The starting design is a 91-residue minibinder that sets a helix and a β-sheet against the tellurite resistance protein TerB from Alphaproteobacteria.

Target sequence: MAKARAHPDQLGFVFTAPVAATGAAALAGLEQRICRTVGAMLNSDTRQRELIAAEMSILLDEEVSRAMLDAYSSPARDQHKVPMSRFLALVAVTQRHDLLDPLMREIGAALLIGEEVKTARLGQIERAMAMLDEERRKISATAPLIRGDRFL

Starting design: HEPITLEEFLKDPKNRKAMEMFLEAVEEFLEEHKDQPGFYELTMTFRGYVLELFVILTSEGMIAQYEFGEEEGTMTFEEFLEKMRELIASQ

Predicted starting complex, target first:
């Protein structure tokens, strides 16, 4: 007996890539993706959830329990949506800005953190210096000496 | 439809072949999109069974979450591939 409206014995793949939010229903399912992000942060952290909750409670100056974290990270518990303040506290405790970044990209933003900003700026400077230095070498190799190093 | 595990599903040679094709397609797709951080939904349907694979692709790597009937898990995408290949090889 067929279980689906389509032919059930066919091998089917449905692959959906992320898109920037535009138009109607562009953020449909966002709450579930936030929930999955909470789960990813918790499950990839080496600390026990009780410790994570305690650190969040300190940062927020309010009680956050292990049970609340379990509920926030369970897709089946859609009535326990993580408040934005607690989500941001979780990011601060776990430092998983990389897991926050995909959510930001859904709304047309991307994240750079403080140390990454400095490292990225240094990398841009280093590349610019290398390009200028290479150009200097090319000019030096083919140009006649006008006021060359003999005056140094 | 009766709930079975991935291990039980993969005891059937046709199901193993379907899974191998899916995993190869998933790897190719994610590689093509490796510079696009975001949420990826990668679903396989075969013989009335549904595997839902959710991948969070980041600059630091990929986290996979899967759902197959009542079975679910969260791990790195590399760990997910290792798990699936180990299950396939154990048949």
């Amino acid at each position: 007996m067929a279980k689906a409206r389509a032919h059930p014995d066919q091998l089917g793949f449905v692959f959906t890539a992320p898109v920037a939010a535009t138009g109607a229903a562009a953020l449909a399912g966002l709450e579930q993706r936030i929930c999955r992000t909470v789960g990813a942060m918790l499950n990839s952290d080496t600390r026990q959830r009780e410790l994570i909750a305690a650190e969040m409670s300190i940062l927020l100056d309010e009680e956050v329990s292990r049970a609340m974290l379990d509920a926030y990270s369970s897709p089946a518990r859609d009535q326990h949506k993580v408040p934005m303040s607690r989500f941001l506290a979780l990011v601060a405790v776990t430092q998983r800005h990389d897991l926050l970044d995909p959510l930001m990209r859904e709304i047309g933003a991307a994240l750079l953190i403080g140390e990454e900003v400095k490292t990225a700026r240094l990398g841009q400077i280093e590349r610019a210096m290398a390009m200028l230095d290479e150009e200097r070498r090319k000019i030096s190799a083919t140009a006649p000496l006008i006021r060359g190093d003999r005056f140094l | 439809h009766e709930p079975i595990t991935l291990e039980e599903f993969l005891k059937d040679p046709k199901n193993r072949k379907a899974m191998e094709m899916f995993l190869e397609a998933v790897e190719e797709f994610l590689e093509e999109h490796k510079d696009q951080p975001g949420f990826y939904e990668l679903t396989m349907t075969f013989r009335g069974y549904v595997l839902e694979l959710f991948v969070i692709l980041t600059s630091e790597g990929m986290i996979a979450q899967y759902e197959f009937g009542e079975e679910e898990g969260t791990m790195t995408f590399e760990e997910f591939l290792e798990k699936m290949r180990e299950l396939i090889a154990s048949q």

All structures and outcomes here come from computed predictions of the interface, not from measurements of binding.

The binder's first strand pairs with a target strand, with backbone hydrogen bonds from Glu41, Thr43 and Thr45 to target Thr16, Val14 and Gly12. Its second helix covers target Leu11, Phe13 and Phe15. The sheet also meets the target's helices, where binder Phe54, Gln65 and Glu67 surround target Arg36.

The first mutant, P37L+T43V, ranks lower than the starting design. Binder Pro37 originally rests against target Arg105, and Thr43 pairs with target Val14; the mutant cannot be placed reliably. Valine retains the backbone groups needed for pairing, so the cost may lie in losing threonine's hydroxyl or loosening the proline's loop.

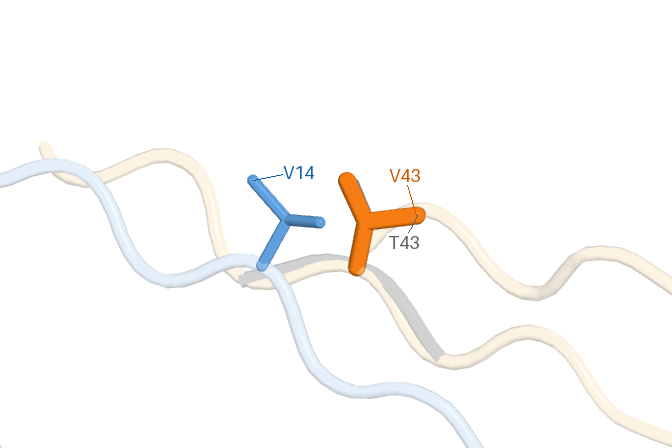
T43V beside target Val14, overlaid on the earlier pose, with the old side chain gray, the new one orange and the target blue. These views use one predicted model apiece and draw its polar contacts as dashes; the text goes by what most predictions agree on, which may be fewer bonds.

F22K+H33L is predicted to be severely damaging. In the binder's second helix, Phe22 lies against target Phe13 and Phe15, while His33 only grazes target Ala17. No dependable pose emerges for the mutant. A charge inside the aromatic cluster is the likelier problem, although the mutations are not tested separately.

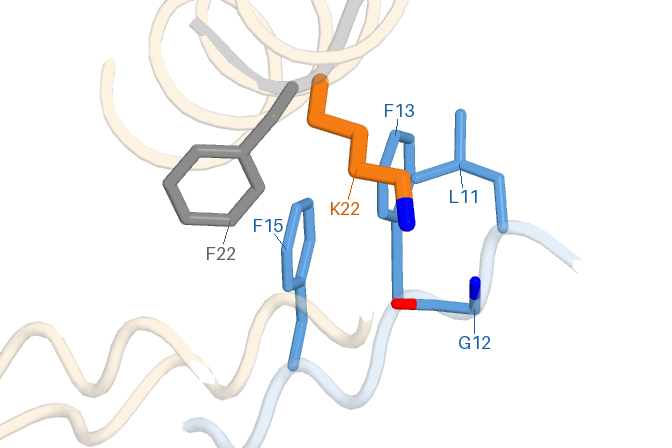
F22K overlaid on the earlier pose, with target Leu11, Gly12, Phe13 and Phe15.

With F39H, the design is expected to be a stronger binder. Phe39, on the binder's first strand, contacts target Arg33, Pro102 and Leu103. Histidine keeps the Arg33 contact and exchanges the others for a hydrogen bond to target Thr37, while binder Ile56 loses touch with Pro102. A ring that can hydrogen-bond seems to suit this partly polar site. This mutant becomes the best design so far.

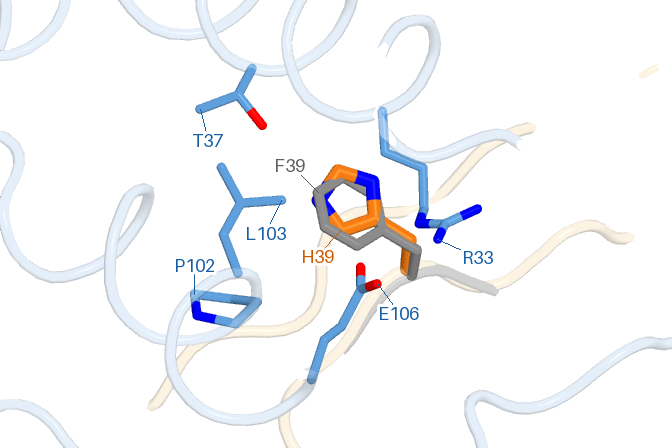
F39H among target Arg33, Thr37, Pro102, Leu103 and Glu106.

Adding E24D+G69E gives a mutant that ranks higher, and both mutations are carried forward. Neither binder position 24, in the second helix, nor 69, in a loop, holds a steady target contact before or after. Added negative charge or altered local conformation might matter, but the contacts do not explain the gain.

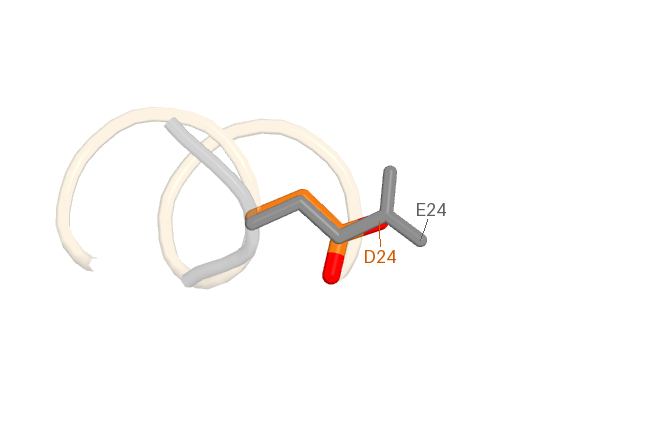
E24D, with no target residue close enough to be drawn.

Y40Q ranks far lower than the best design so far. Tyr40, on the binder's pairing strand, lies against target Ala17 and Pro18, and with glutamine the complex is no longer modelled with confidence. This single mutation suggests that the broad aromatic face supplies packing that a flexible, polar amide cannot replace.

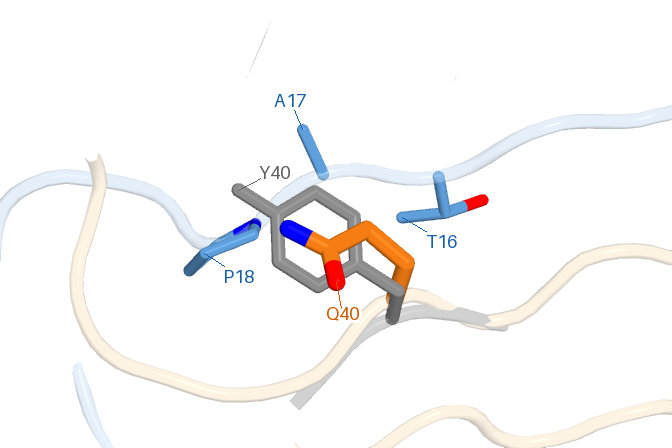
Y40Q overlaid on the earlier pose, with target Thr16, Ala17 and Pro18.

F54E+L57I is expected to make a much weaker binder. On the binder's second strand, Phe54 leans on target Arg36, and Leu57 scarcely reaches target Pro102. Glutamate might seem a natural partner for arginine, but the mutant has no reliable pose to support such a pairing. Losing the ring against Arg36 is a plausible cause, though L57I may contribute.

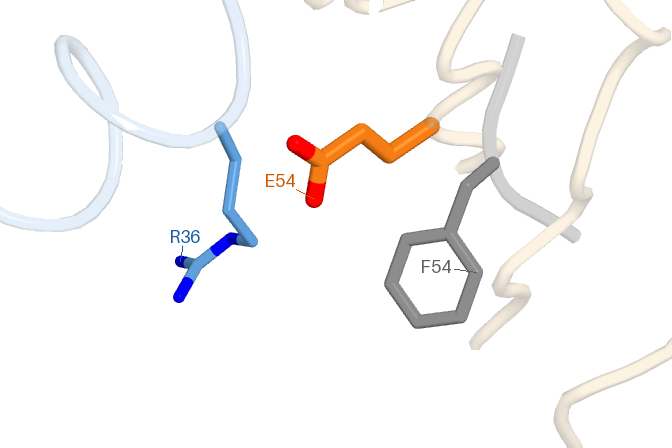
F54E beside target Arg36.

K17E+L57M is predicted to be advantageous, and both mutations join the best design so far. Binder position 17, in the second helix, has no lasting target contact as lysine or glutamate. Met57, like the leucine it replaces, only brushes target Pro102. These contacts offer no explanation, and neither mutation can be credited alone.

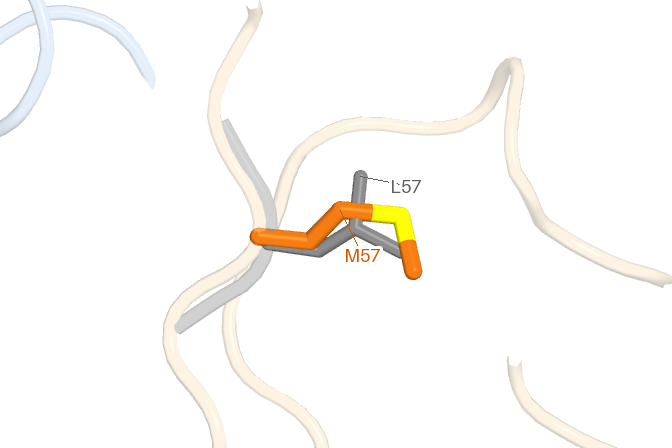
L57M, with no target residue near enough to show.

The mutant T43I+E60M ranks far lower. Beforehand, binder Thr43 pairs with target Val14, and the loop residue Glu60 touches target Asp98; afterward, the binder's placement is uncertain. Both valine and isoleucine at position 43 have now accompanied a loss. They generally suit strands, so threonine's polarity may matter here, but each came with another mutation.

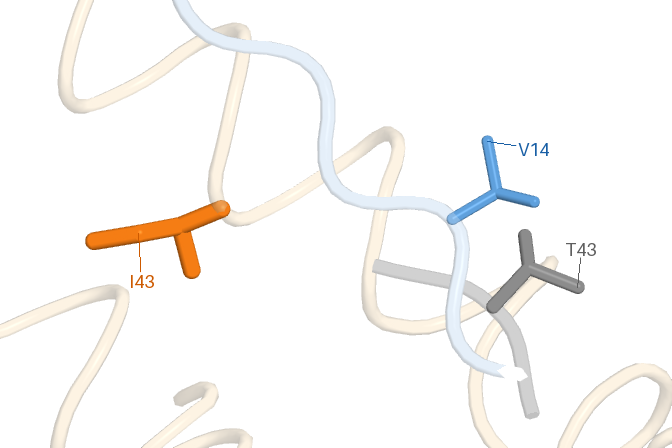
T43I overlaid on the earlier pose, next to target Val14.

E41L is predicted to be highly damaging. Binder Glu41 hydrogen-bonds to target Thr16 through its backbone, and the leucine mutant yields no trustworthy complex. Since leucine could make the same bond, that contact alone does not explain the loss. A polar or acidic side chain may be needed at this edge of the sheet.

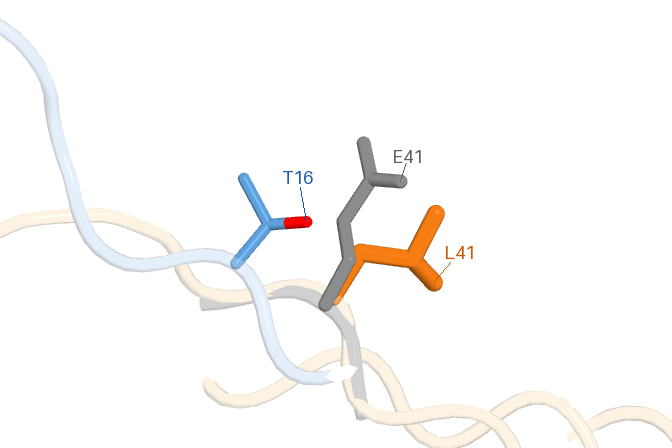
E41L overlaid on the earlier pose, next to target Thr16.

A much weaker binder is expected from S59Y. Ser59, in a binder loop, lies just within reach of target Glu116, whereas tyrosine finds no steady partner. Binder Glu60 also loses its contact with target Asp98, as does binder Ile63 with target Ala40. The bulky ring probably shifts the loop and the following strand without adding useful packing.

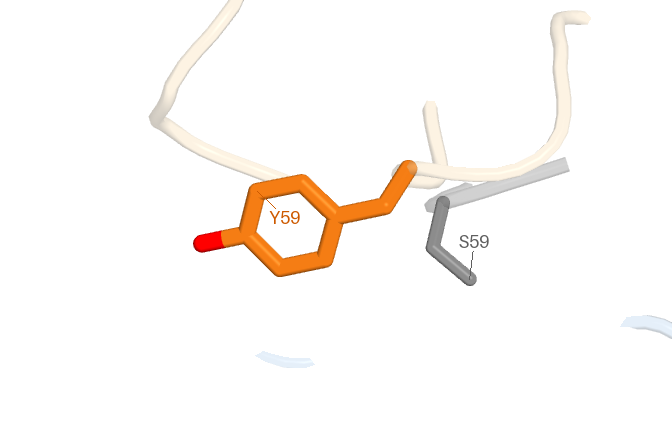
S59Y, with the old binder overlaid on the new pose and no target residue close enough to draw.

M44L+E60K is predicted to be tolerated, ranking about level, and is not kept. On the binder's first strand, Met44 touches target Leu11 and Phe13; leucine retains only Phe13, and binder Ala18 also loses Leu11. Lys60 contacts target Asp98 as glutamate does. New hydrogen bonds, from binder Thr45 to the backbone of target Gly12 and from binder Thr58 to Asp98, may offset the lost packing.

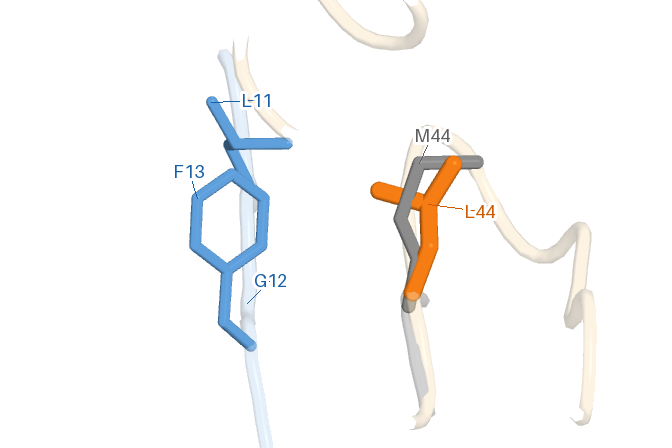
M44L with target Leu11, Gly12 and Phe13.

F22I+E67G ranks far below the best design so far. At binder position 22, isoleucine touches target Leu11 and Phe13 instead of Phe13 and Phe15. Binder Met44 shifts from Leu11 to Phe15, and binder Arg47 gains packing against target Asp9. On the third strand, glycine removes the salt bridge from Glu67 to target Arg36. Either the rearranged hydrophobic cluster or the missing charge pair could account for the drop.

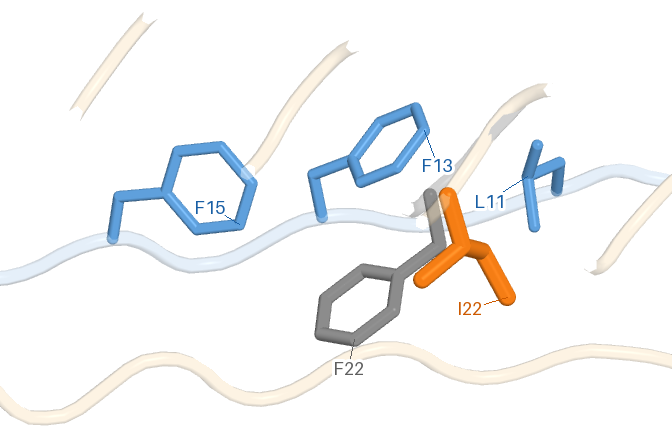
F22I with target Leu11, Phe13 and Phe15.

At the same positions, F22L+E67F is predicted to be strongly damaging. Leucine lacks the ring that binder Phe22 presents to target Phe13 and Phe15, and phenylalanine cannot reproduce Glu67's salt bridge to target Arg36. The mutant's pose is too uncertain to assign new contacts. Hydrophobicity alone appears insufficient at one or both sites.

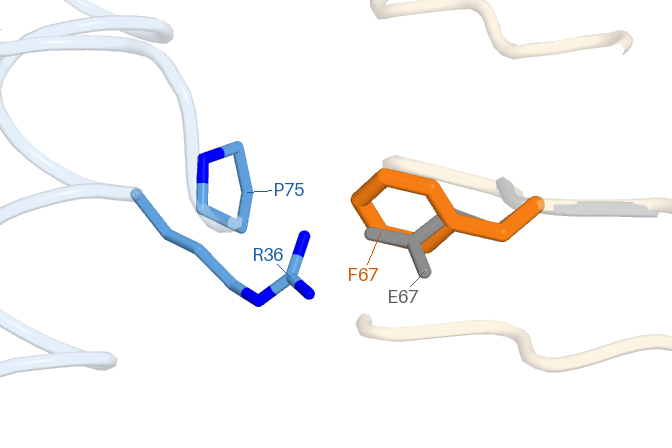
E67F overlaid on the earlier pose, with target Arg36 and Pro75.

E60K on its own leaves the ranking essentially unchanged and is not carried forward. Either side chain in this binder loop rests against target Asp98, and reversing the charge creates no salt bridge there. Elsewhere, binder Arg47 loses the salt bridge to target Asp9 that it makes in the best design so far. Position 60 seems to have little preference between the two charges.

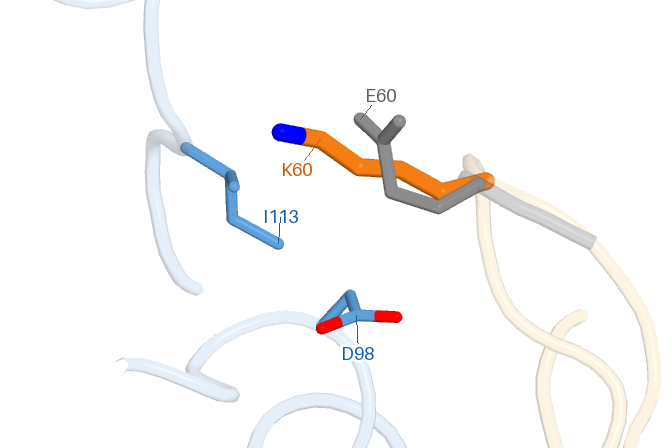
E60K with target Asp98 and Ile113.

E41D is predicted to be tolerated, with no clear gain, so glutamate stays. Aspartate preserves the backbone bond to target Thr16. Binder Gln36 gains packing against target Pro18, while binder Phe46 loses target Gln10 and binder Arg47 loses its salt bridge to target Asp9. Set beside E41L, this suggests that charge or polarity matters more than length at position 41.

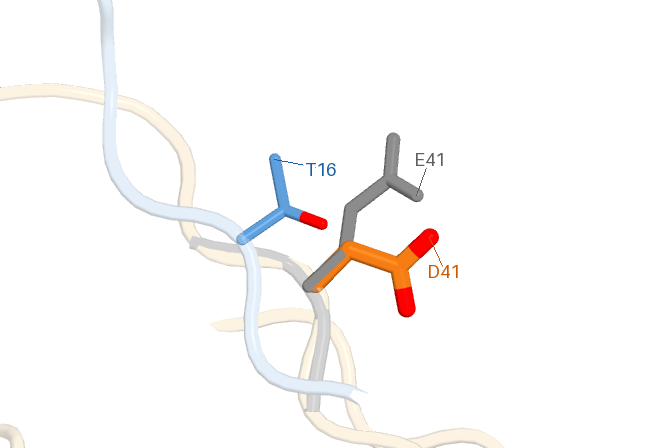
E41D next to target Thr16.

The best design overall carries K17E+E24D+F39H+L57M+G69E. It ranks far higher than the starting design, and its interface is predicted with confidence.

Final design: HEPITLEEFLKDPKNREAMEMFLDAVEEFLEEHKDQPGHYELTMTFRGYVLELFVIMTSEGMIAQYEFEEEEGTMTFEEFLEKMRELIASQ

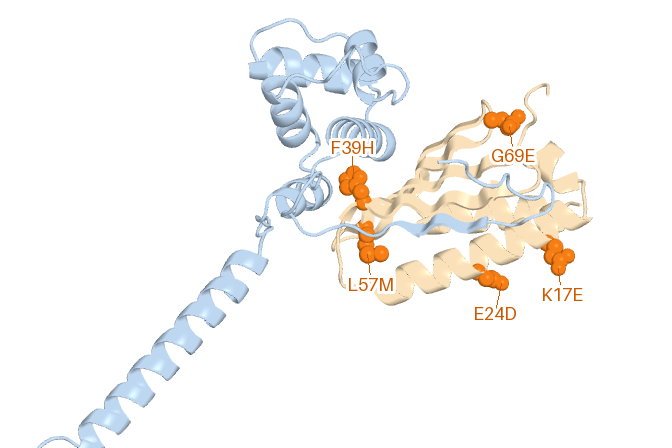
The whole final complex, with the target pale blue, the binder pale orange and side chains that differ from the start as orange spheres.

Against this target, the predictions favor a binder strand that pairs with target Gly12 to Thr16 through positions 41, 43 and 45. Along that strand, they prefer histidine at 39 to reach target Thr37, tyrosine at 40 against target Ala17 and Pro18, and an acidic residue at 41. Target Leu11, Phe13 and Phe15 are covered by hydrophobic binder residues, including Phe22, Phe29 and Met44. With less certainty, because the mutations came in pairs, the predictions support keeping binder Phe22 and Thr43, along with the ring of Phe54 and the charge of Glu67 beside target Arg36.

They also favor the binder pairs Asp24 with Glu69 and Glu17 with Met57, although these make little or no target contact, and they accept either glutamate or lysine at 60. The clearest things to avoid are trading the ring at 40 for glutamine, placing a hydrophobic residue such as leucine at 41, and putting one as bulky as tyrosine into the loop at 59.